User: A tryptophan on a loop stands out in this site on the Acinetobacter DUF551 domain-containing protein. How does the starting antibody Fv meet it?

Target: MEWISVENCLPPVGIPLLLYGQLGFDHGPTQFEGQYSENRGFEGMWASASLVTHWMIRPENPVEKN

Starting Fv: VH: QVQLVQSGAEVKKPGSSVKVSCKASGGSSSNKAISWVRQAPGQGLEWMGGIITTYGTANYAQKFQGRVTITADESTSTAYMELSSLRSEDTAVYYCARSDLVLGDGYAFHIWGQGTMVTVSS VL: DIQMTQSPSTLSASVGDRVTITCRASQSISDYLAWYQQKPGKAPKLLIYKADSLESGVPSRFSGSGSGTEFTLTISSLQPDDFATYYCQQSYIAPFTFGGGTKVEIK

Folding the sequences together gives this model.
């Protein structure tokens, strides 16, 4: 899994992502869940996102097999 | 055209619990946030919490943390809000409301349920 | 939590008047501001999102402006259907808080 720079390409709209940027009022960049939207670009979960520099597709949750 | 249809009015005693349902009809439920907003008689609007059904992530306002549980059943397109340890000040109309994460509306509420009156009285 | 301060709390106006309602956030919320109209016994109805974007089906006499901490809702020519209570809401970060409301009444 590698981080993708927003300068290289943007993600598909509406799929779960991991983002690297600023979440809400937090200082400095951090990792957080979010997505790419049609009207606002990158957004976090339950808060706005800004200064997003990198993204990756969020891995699916582990599946328990028995 | 999407509609949110809520369960009917409830009369409860202090100390009991209430569970309100919110069923979405029409449209895709993917990447939507369902919020619960209450309004006491003659008062303003208060966000209680919400859930993003695709991810199963709930978020609660700190005021209600520990008393509210918000869940969703994707198979029936229904969200639920359960409020426990009811007090008379919990008497309010409870609304569900929906945001569209794909459009990127920043958690504005484009669609509202009709509201569910919950009365808490001894 | 972000406090939303709305003014005035009550406003008397006549049909045809230009009406302006203001909303102030305790911290910058960029343009993450929505406006709602509510009539007695009804759910709120979204008018404006993203500070100045008109929701589909809302008459063009409604407009929004502002960014950061100061926002306005304007009704350019008040109509009989516009007598209602109006709320602002920040949509920047949970908990998504509302202003106290502005009741627009017949003068």
């Amino acid at each position: 899994m590698e981080w993708i720079s927003v300068e290289n390409c943007l993600p598909p709209v509406g799929i779960p992502l991991l983002l690297y940027g600023q979440l809400g009022f937090d200082h400095g960049p951090t990792q957080f869940e979010g997505q790419y939207s049609e009207n606002r670009g990158f957004e976090g979960m339950w808060a706005s996102a800004s200064l997003v520099t990198h993204w990756m597709i969020r891995p699916e949750n582990p599946v328990e097999k028995n | 055209q999407v509609q949110l249809v809520q369960s009917g009015a409830e009369v409860k005693k202090p100390g009991s619990s209430v569970k309100v349902s919110c069923k979405a009809s029409g449209g895709s439920s993917s990447n939507k946030a369902i919020s619960w907003v209450r309004q006491a008689p003659g008062q303003g609007l208060e966000w209680m919490g919400g859930i993003i059904t695709t991810y199963g992530t709930a978020n609660y306002a700190q005021k209600f943390q520990g008393r509210v549980t918000i869940t969703a059943d994707e198979s029936t397109s229904t969200a639920y809000m359960e409020l426990s340890s009811l007090r008379s000040e919990d008497t309010a109309v409870y609304y569900c409301a929906r945001s569209d994460l794909v459009l990127g509306d920043g958690y504005a509420f484009h669609i509202w349920g009709q509201g569910t009156m919950v009365t808490v009285s001894s | 939590d972000i406090q939303m301060t709305q003014s005035p709390s009550t406003l008397s106006a006549s049909v045809g008047d230009r009406v302006t309602i203001t909303c102030r956030a305790s911290q910058s919320i960029s343009d993450y501001l929505a406006w709602y109209q509510q009539k007695p016994g009804k759910a709120p109805k979204l008018l404006i999102y993203k500070a100045d974007s008109l929701e589909s089906g809302v008459p063009s006499r409604f407009s929004g402006s502002g960014s950061g901490t100061e926002f306005t809702l304007t009704i350019s020519s008040l109509q009989p259907d516009d007598f209602a209570t109006y709320y602002c809401q920040q949509s920047y970060i949970a908990p998504f808080t509302f202003g106290g409301g502005t009741k627009v009444e017949i003068k």

Model: That is target W46, surrounded by HC A33, W47, I52, N59 and Y107 and by LC F96. Nearby, the light chain covers target F25 and pairs with target R40. HC and LC mark the antibody's heavy and light chains, each numbered sequentially, and unmarked residues from here on are the target's. All structures and binding outcomes are computed, not measured.

User: What does HC L103K + HC G104R + HC D105I + LC Y32L do?

Model: This candidate is predicted to bind far worse, with no reliable placement. Originally, the HC L103 and G104 backbones hydrogen-bond to N39 and R40, while LC Y32 rests on R40 and S48. Adding positive charges and removing an acid near R40 may cause repulsion, though the edits can't be separated.

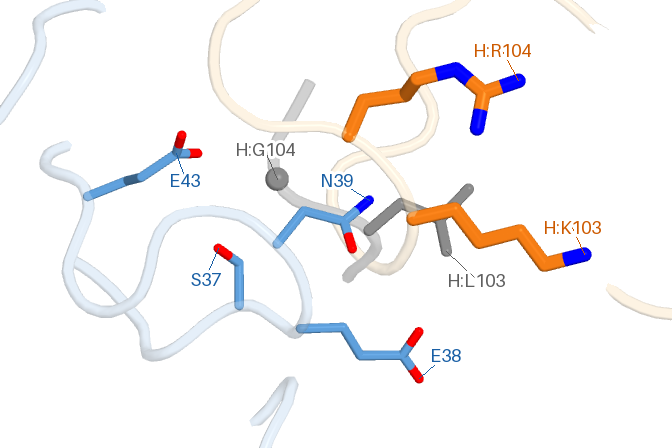
HC G104R and HC L103K overlaid on the earlier pose near S37, E38, N39 and E43, with old side chains gray, new ones orange and target residues blue. The close-ups each come from a single predicted structure, whose polar contacts are dashed; only those that persist from model to model count as bonds in the text.

User: And HC I52L alone?

Model: It is expected to reduce affinity sharply. The isoleucine lies against M45 and W46, but the leucine variant has no trustworthy pose, so contacts can't explain the drop.

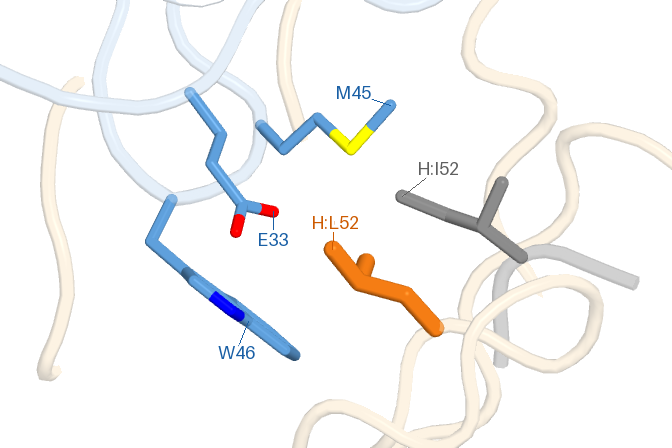
HC I52L beside E33, M45 and W46.

User: What about HC Y55T?

Model: It is predicted to bind better and becomes the baseline. Tyrosine leans on P16 and M45; threonine keeps P16, touches R58 and hydrogen-bonds to N61 through its backbone. HC T57 and G106 gain bonds to E33 and E43, while LC Y92 loses one to G24. Removing the ring may let the loop settle closer.

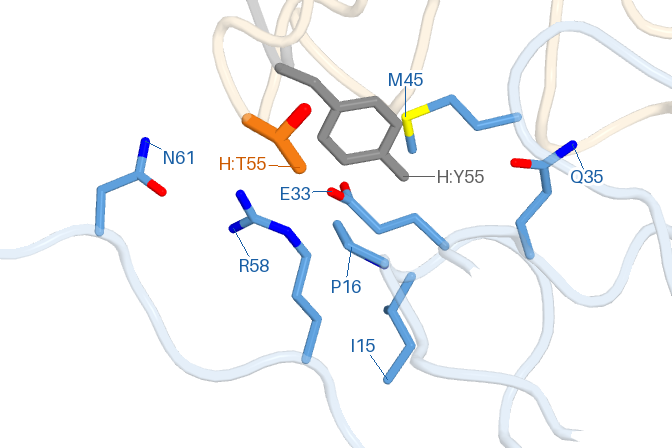
HC Y55T with P16, M45, R58 and N61.

User: How does HC T55N + LC D31N fare?

Model: The pair is computed to be highly unfavorable, leaving the pose uncertain. It removes both the threonine against P16 and the charge behind the LC D31 salt bridge to R40. Either could matter.

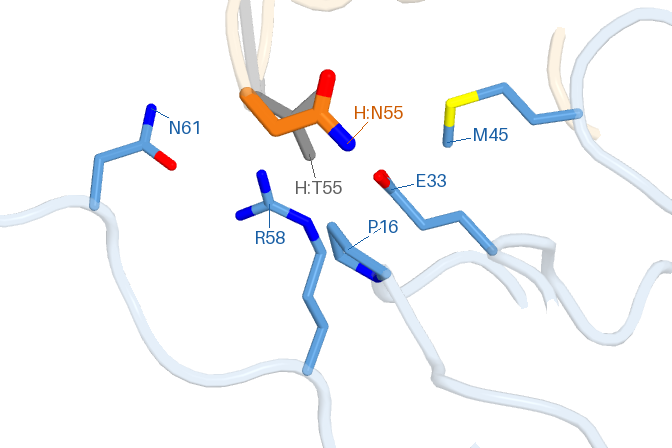
HC T55N superimposed on the earlier pose near P16, R58 and N61.

User: What happens with HC N59I?

Model: Much worse binding is predicted. The asparagine sits against W46. Isoleucine could in principle suit an aromatic neighbor, but no dependable complex emerges to show what changes.

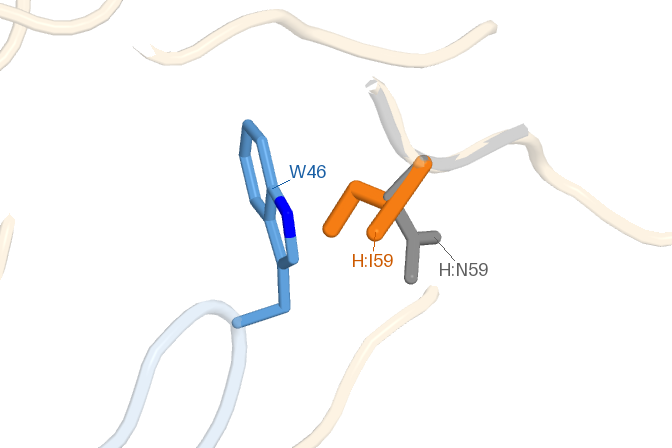
HC N59I overlaid on the earlier pose beside W46.

User: And HC N59L?

Model: It too is expected to reduce affinity greatly, with no settled pose. This baseline may accommodate hydrophobic replacements poorly at that edge of W46.

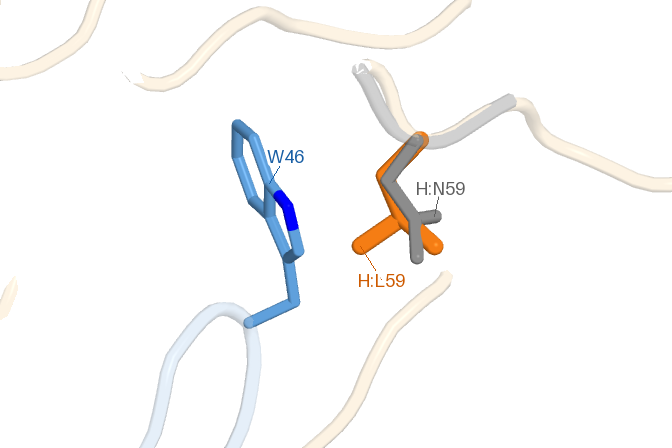
HC N59L set onto the earlier pose next to W46.

User: What of HC A33F + HC N59F + HC G104R + LC K50Q?

Model: The candidate is predicted to bind far worse and cannot be placed reliably. Two phenylalanines replace smaller neighbors of W46 and might crowd it. The edits also replace LC K50, which bonds to the N39 backbone, and add another positive charge near R40.

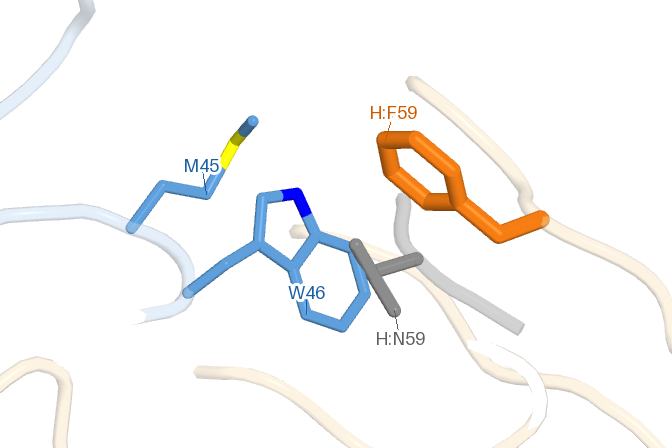
HC N59F with M45 and W46.

User: How about HC N59D + LC Q27F?

Model: This is computed to be very unfavorable, again without a credible pose. The original residues touch W46 and F25, respectively. Burying an acid beside tryptophan could be costly, but neither edit is isolated.

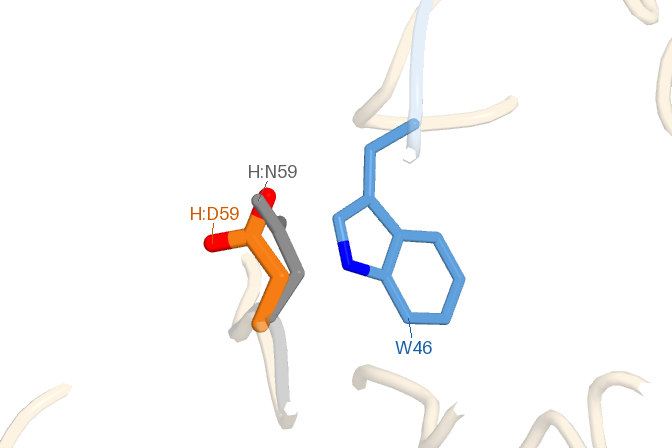
HC N59D overlaid on the earlier pose by W46.

User: And HC G50F + HC L103E + HC D105I + LC Y32F?

Model: A large loss of affinity is expected, and the binding geometry is unresolved. HC G50 just grazes W46, so a ring there may not fit. The other edits alter residues facing N39, R40 and E43, obscuring the cause.

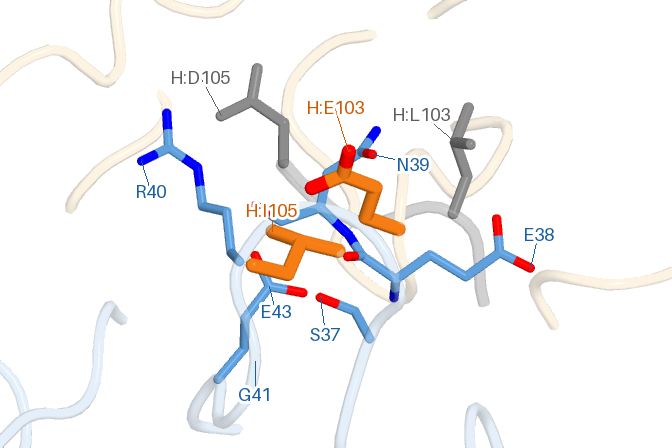
HC D105I and HC L103E superimposed on the earlier pose near N39, R40 and E43.

User: What does HC L103F + LC S28F give?

Model: It is predicted to bind much worse. The backbone hydrogen bonds from HC 103 to N39 disappear, and LC K50 ends up near the like-charged R40. LC 28 only brushes F25 before and after. A bond from HC Y107 to M45 appears, but seemingly can't offset the disturbance.

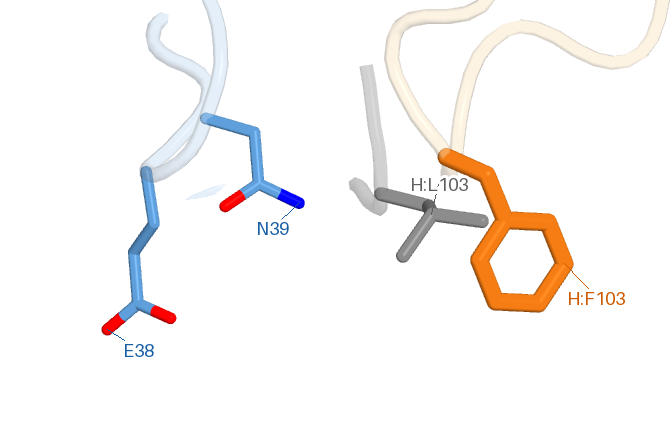
HC L103F near E38 and N39.

User: What about HC A58L + HC Y107R?

Model: This pair is expected to enhance affinity and becomes the baseline. Tyrosine packs against W46 and bonds to its backbone. Arginine instead forms a salt bridge with E43 and hydrogen-bonds to the backbones of G44, M45 and A47, a natural role for its many donors. LC Y32 also gains a bond to E43, though HC A33 leaves W46 and HC L103 loses one bond to N39. HC 58 hardly touches the target either way, so arginine is the likelier contributor, although it isn't tested alone.

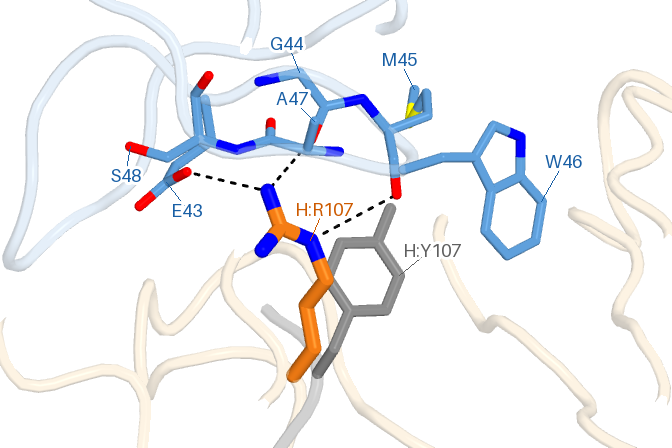
HC Y107R among E43, G44, M45, W46 and A47.

User: How does HC I52L do on this baseline?

Model: Predicted binding is about unchanged, so the baseline stays. Leucine keeps M45 but lets go of W46. The contrast with its earlier result suggests that tolerance depends on the rest of the interface.

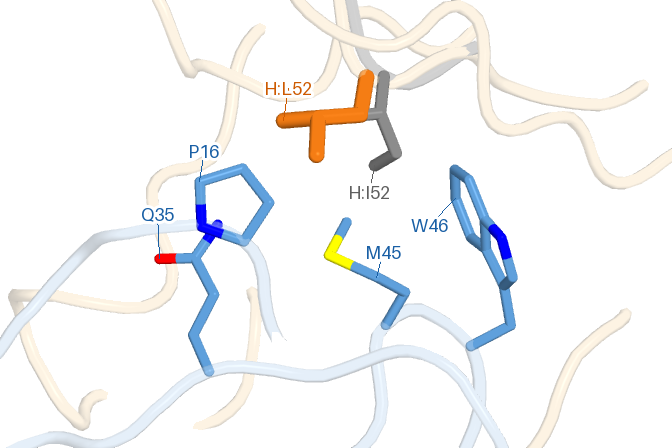
HC I52L alongside M45 and W46.

User: And HC L103G?

Model: It is computed to be neutral and isn't kept. Glycine preserves the backbone hydrogen bond to N39, suggesting that the main chain does the work here.

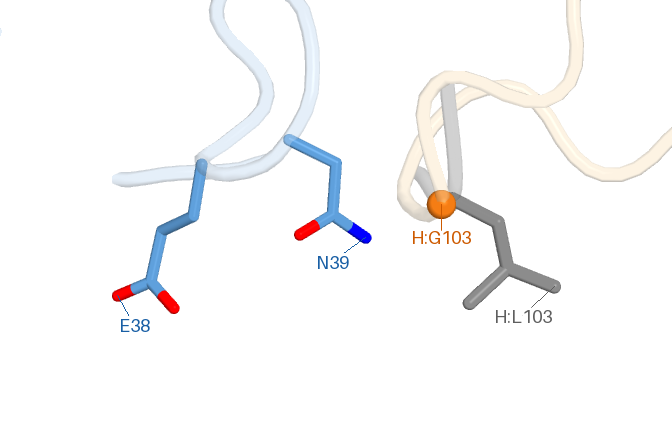
HC L103G next to E38 and N39.

User: What about HC N59I + LC Y92F?

Model: Affinity is expected to stay much the same, and the baseline stands. Isoleucine now packs against W46 as asparagine does, and HC A33 regains that contact. Phenylalanine retains tyrosine's contacts with G24, F25 and S48, so the hydroxyl looks dispensable.

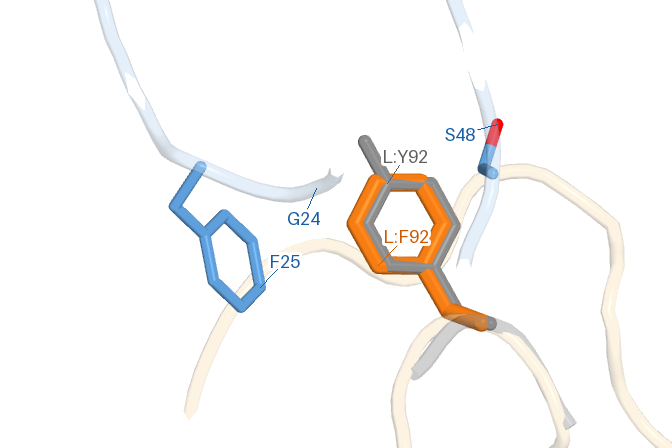
LC Y92F with G24, F25 and S48.

User: What comes of HC T57G + LC D31Y?

Model: The candidate is predicted to bind far worse. Glycine gives up threonine's packing and hydrogen bond with E33, although HC T55 picks up a bond there. Tyrosine trades the R40 salt bridge for a hydrogen bond and packing, while LC Y32 loses R40. Both edits plausibly cost something.

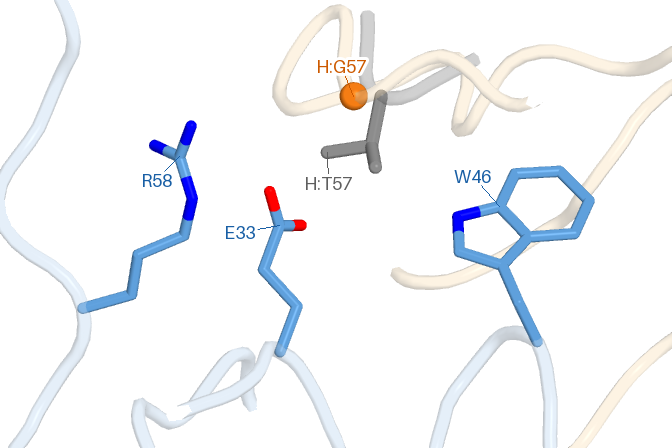
HC T57G near E33, W46 and R58.

User: And LC D31E?

Model: It is computed to be unfavorable. Glutamate keeps the charge but makes no stable target contact, so the R40 salt bridge goes. LC Y32 also loses R40, and HC N31 and L103 lose bonds to G14 and N39. Aspartate's shorter reach apparently positions the charge better.

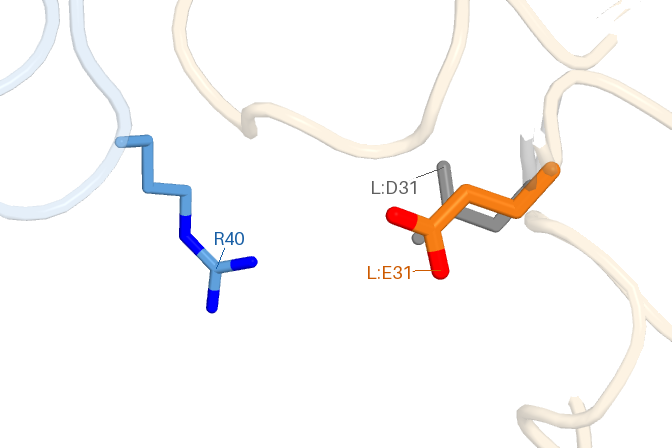
LC D31E beside R40.

User: How does HC A33I + HC I52L + LC S91A + LC Y92F fare?

Model: Better binding is predicted, and all four edits carry forward. HC I33 reaches M45 and W46, where alanine has no lasting contact. HC L52 holds only M45, LC F92 keeps tyrosine's contacts, and LC 91 stays clear of the target. HC N31 gains a bond to Q35, and HC T57 meets W46. Added hydrophobic packing from HC I33 is a plausible explanation, but no candidate isolates it.

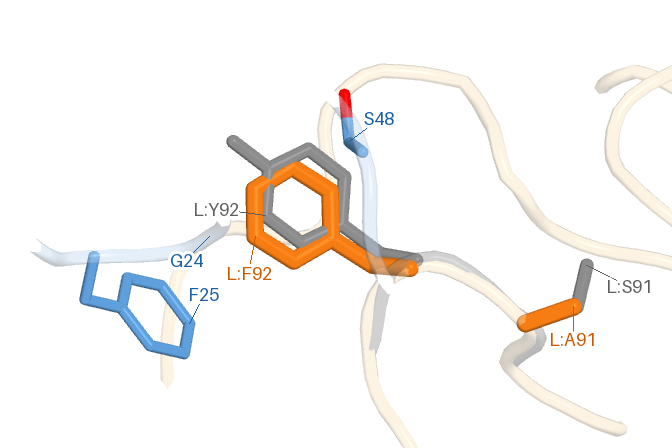
LC Y92F and LC S91A near G24, F25 and S48.

User: Which design comes out best overall?

Model: That one, which is predicted to bind far better than the start. It carries HC A33I + HC I52L + HC Y55T + HC A58L + HC Y107R + LC S91A + LC Y92F, and its modelled interface is confident.

Final Fv: VH: QVQLVQSGAEVKKPGSSVKVSCKASGGSSSNKIISWVRQAPGQGLEWMGGILTTTGTLNYAQKFQGRVTITADESTSTAYMELSSLRSEDTAVYYCARSDLVLGDGRAFHIWGQGTMVTVSS VL: DIQMTQSPSTLSASVGDRVTITCRASQSISDYLAWYQQKPGKAPKLLIYKADSLESGVPSRFSGSGSGTEFTLTISSLQPDDFATYYCQQAFIAPFTFGGGTKVEIK

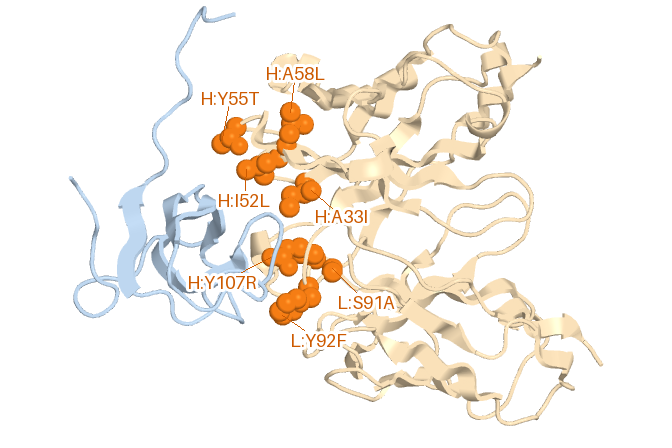
The final complex, with the target pale blue, the binder pale orange and side chains that differ from the start as orange spheres.

User: So what does this target want from a binder?

Model: The predictions favor a close, largely hydrophobic enclosure for M45 and W46, using aliphatic residues at HC 33 and 52 alongside HC W47, HC N59 and LC F96. F25 takes an aromatic at LC 92, supported by LC I93.

Around that core, they favor arginine at HC 107 for E43 and the adjoining backbone, aspartate at LC 31 for R40, and tyrosine at LC 32 between those charges. Threonines suit HC 55, against P16 and R58, and HC 57, against E33. Backbone bonds from HC V102 to E38, LC F92 to S48 and LC A94 to W46 complete the fit.

The predictions argue against lengthening or neutralizing LC D31. Less certainly, since these edits come in groups, they disfavor extra rings around W46 and bulky or charged replacements at HC 103 and 104. Even a conservative swap needs judging in context, as HC I52L shows.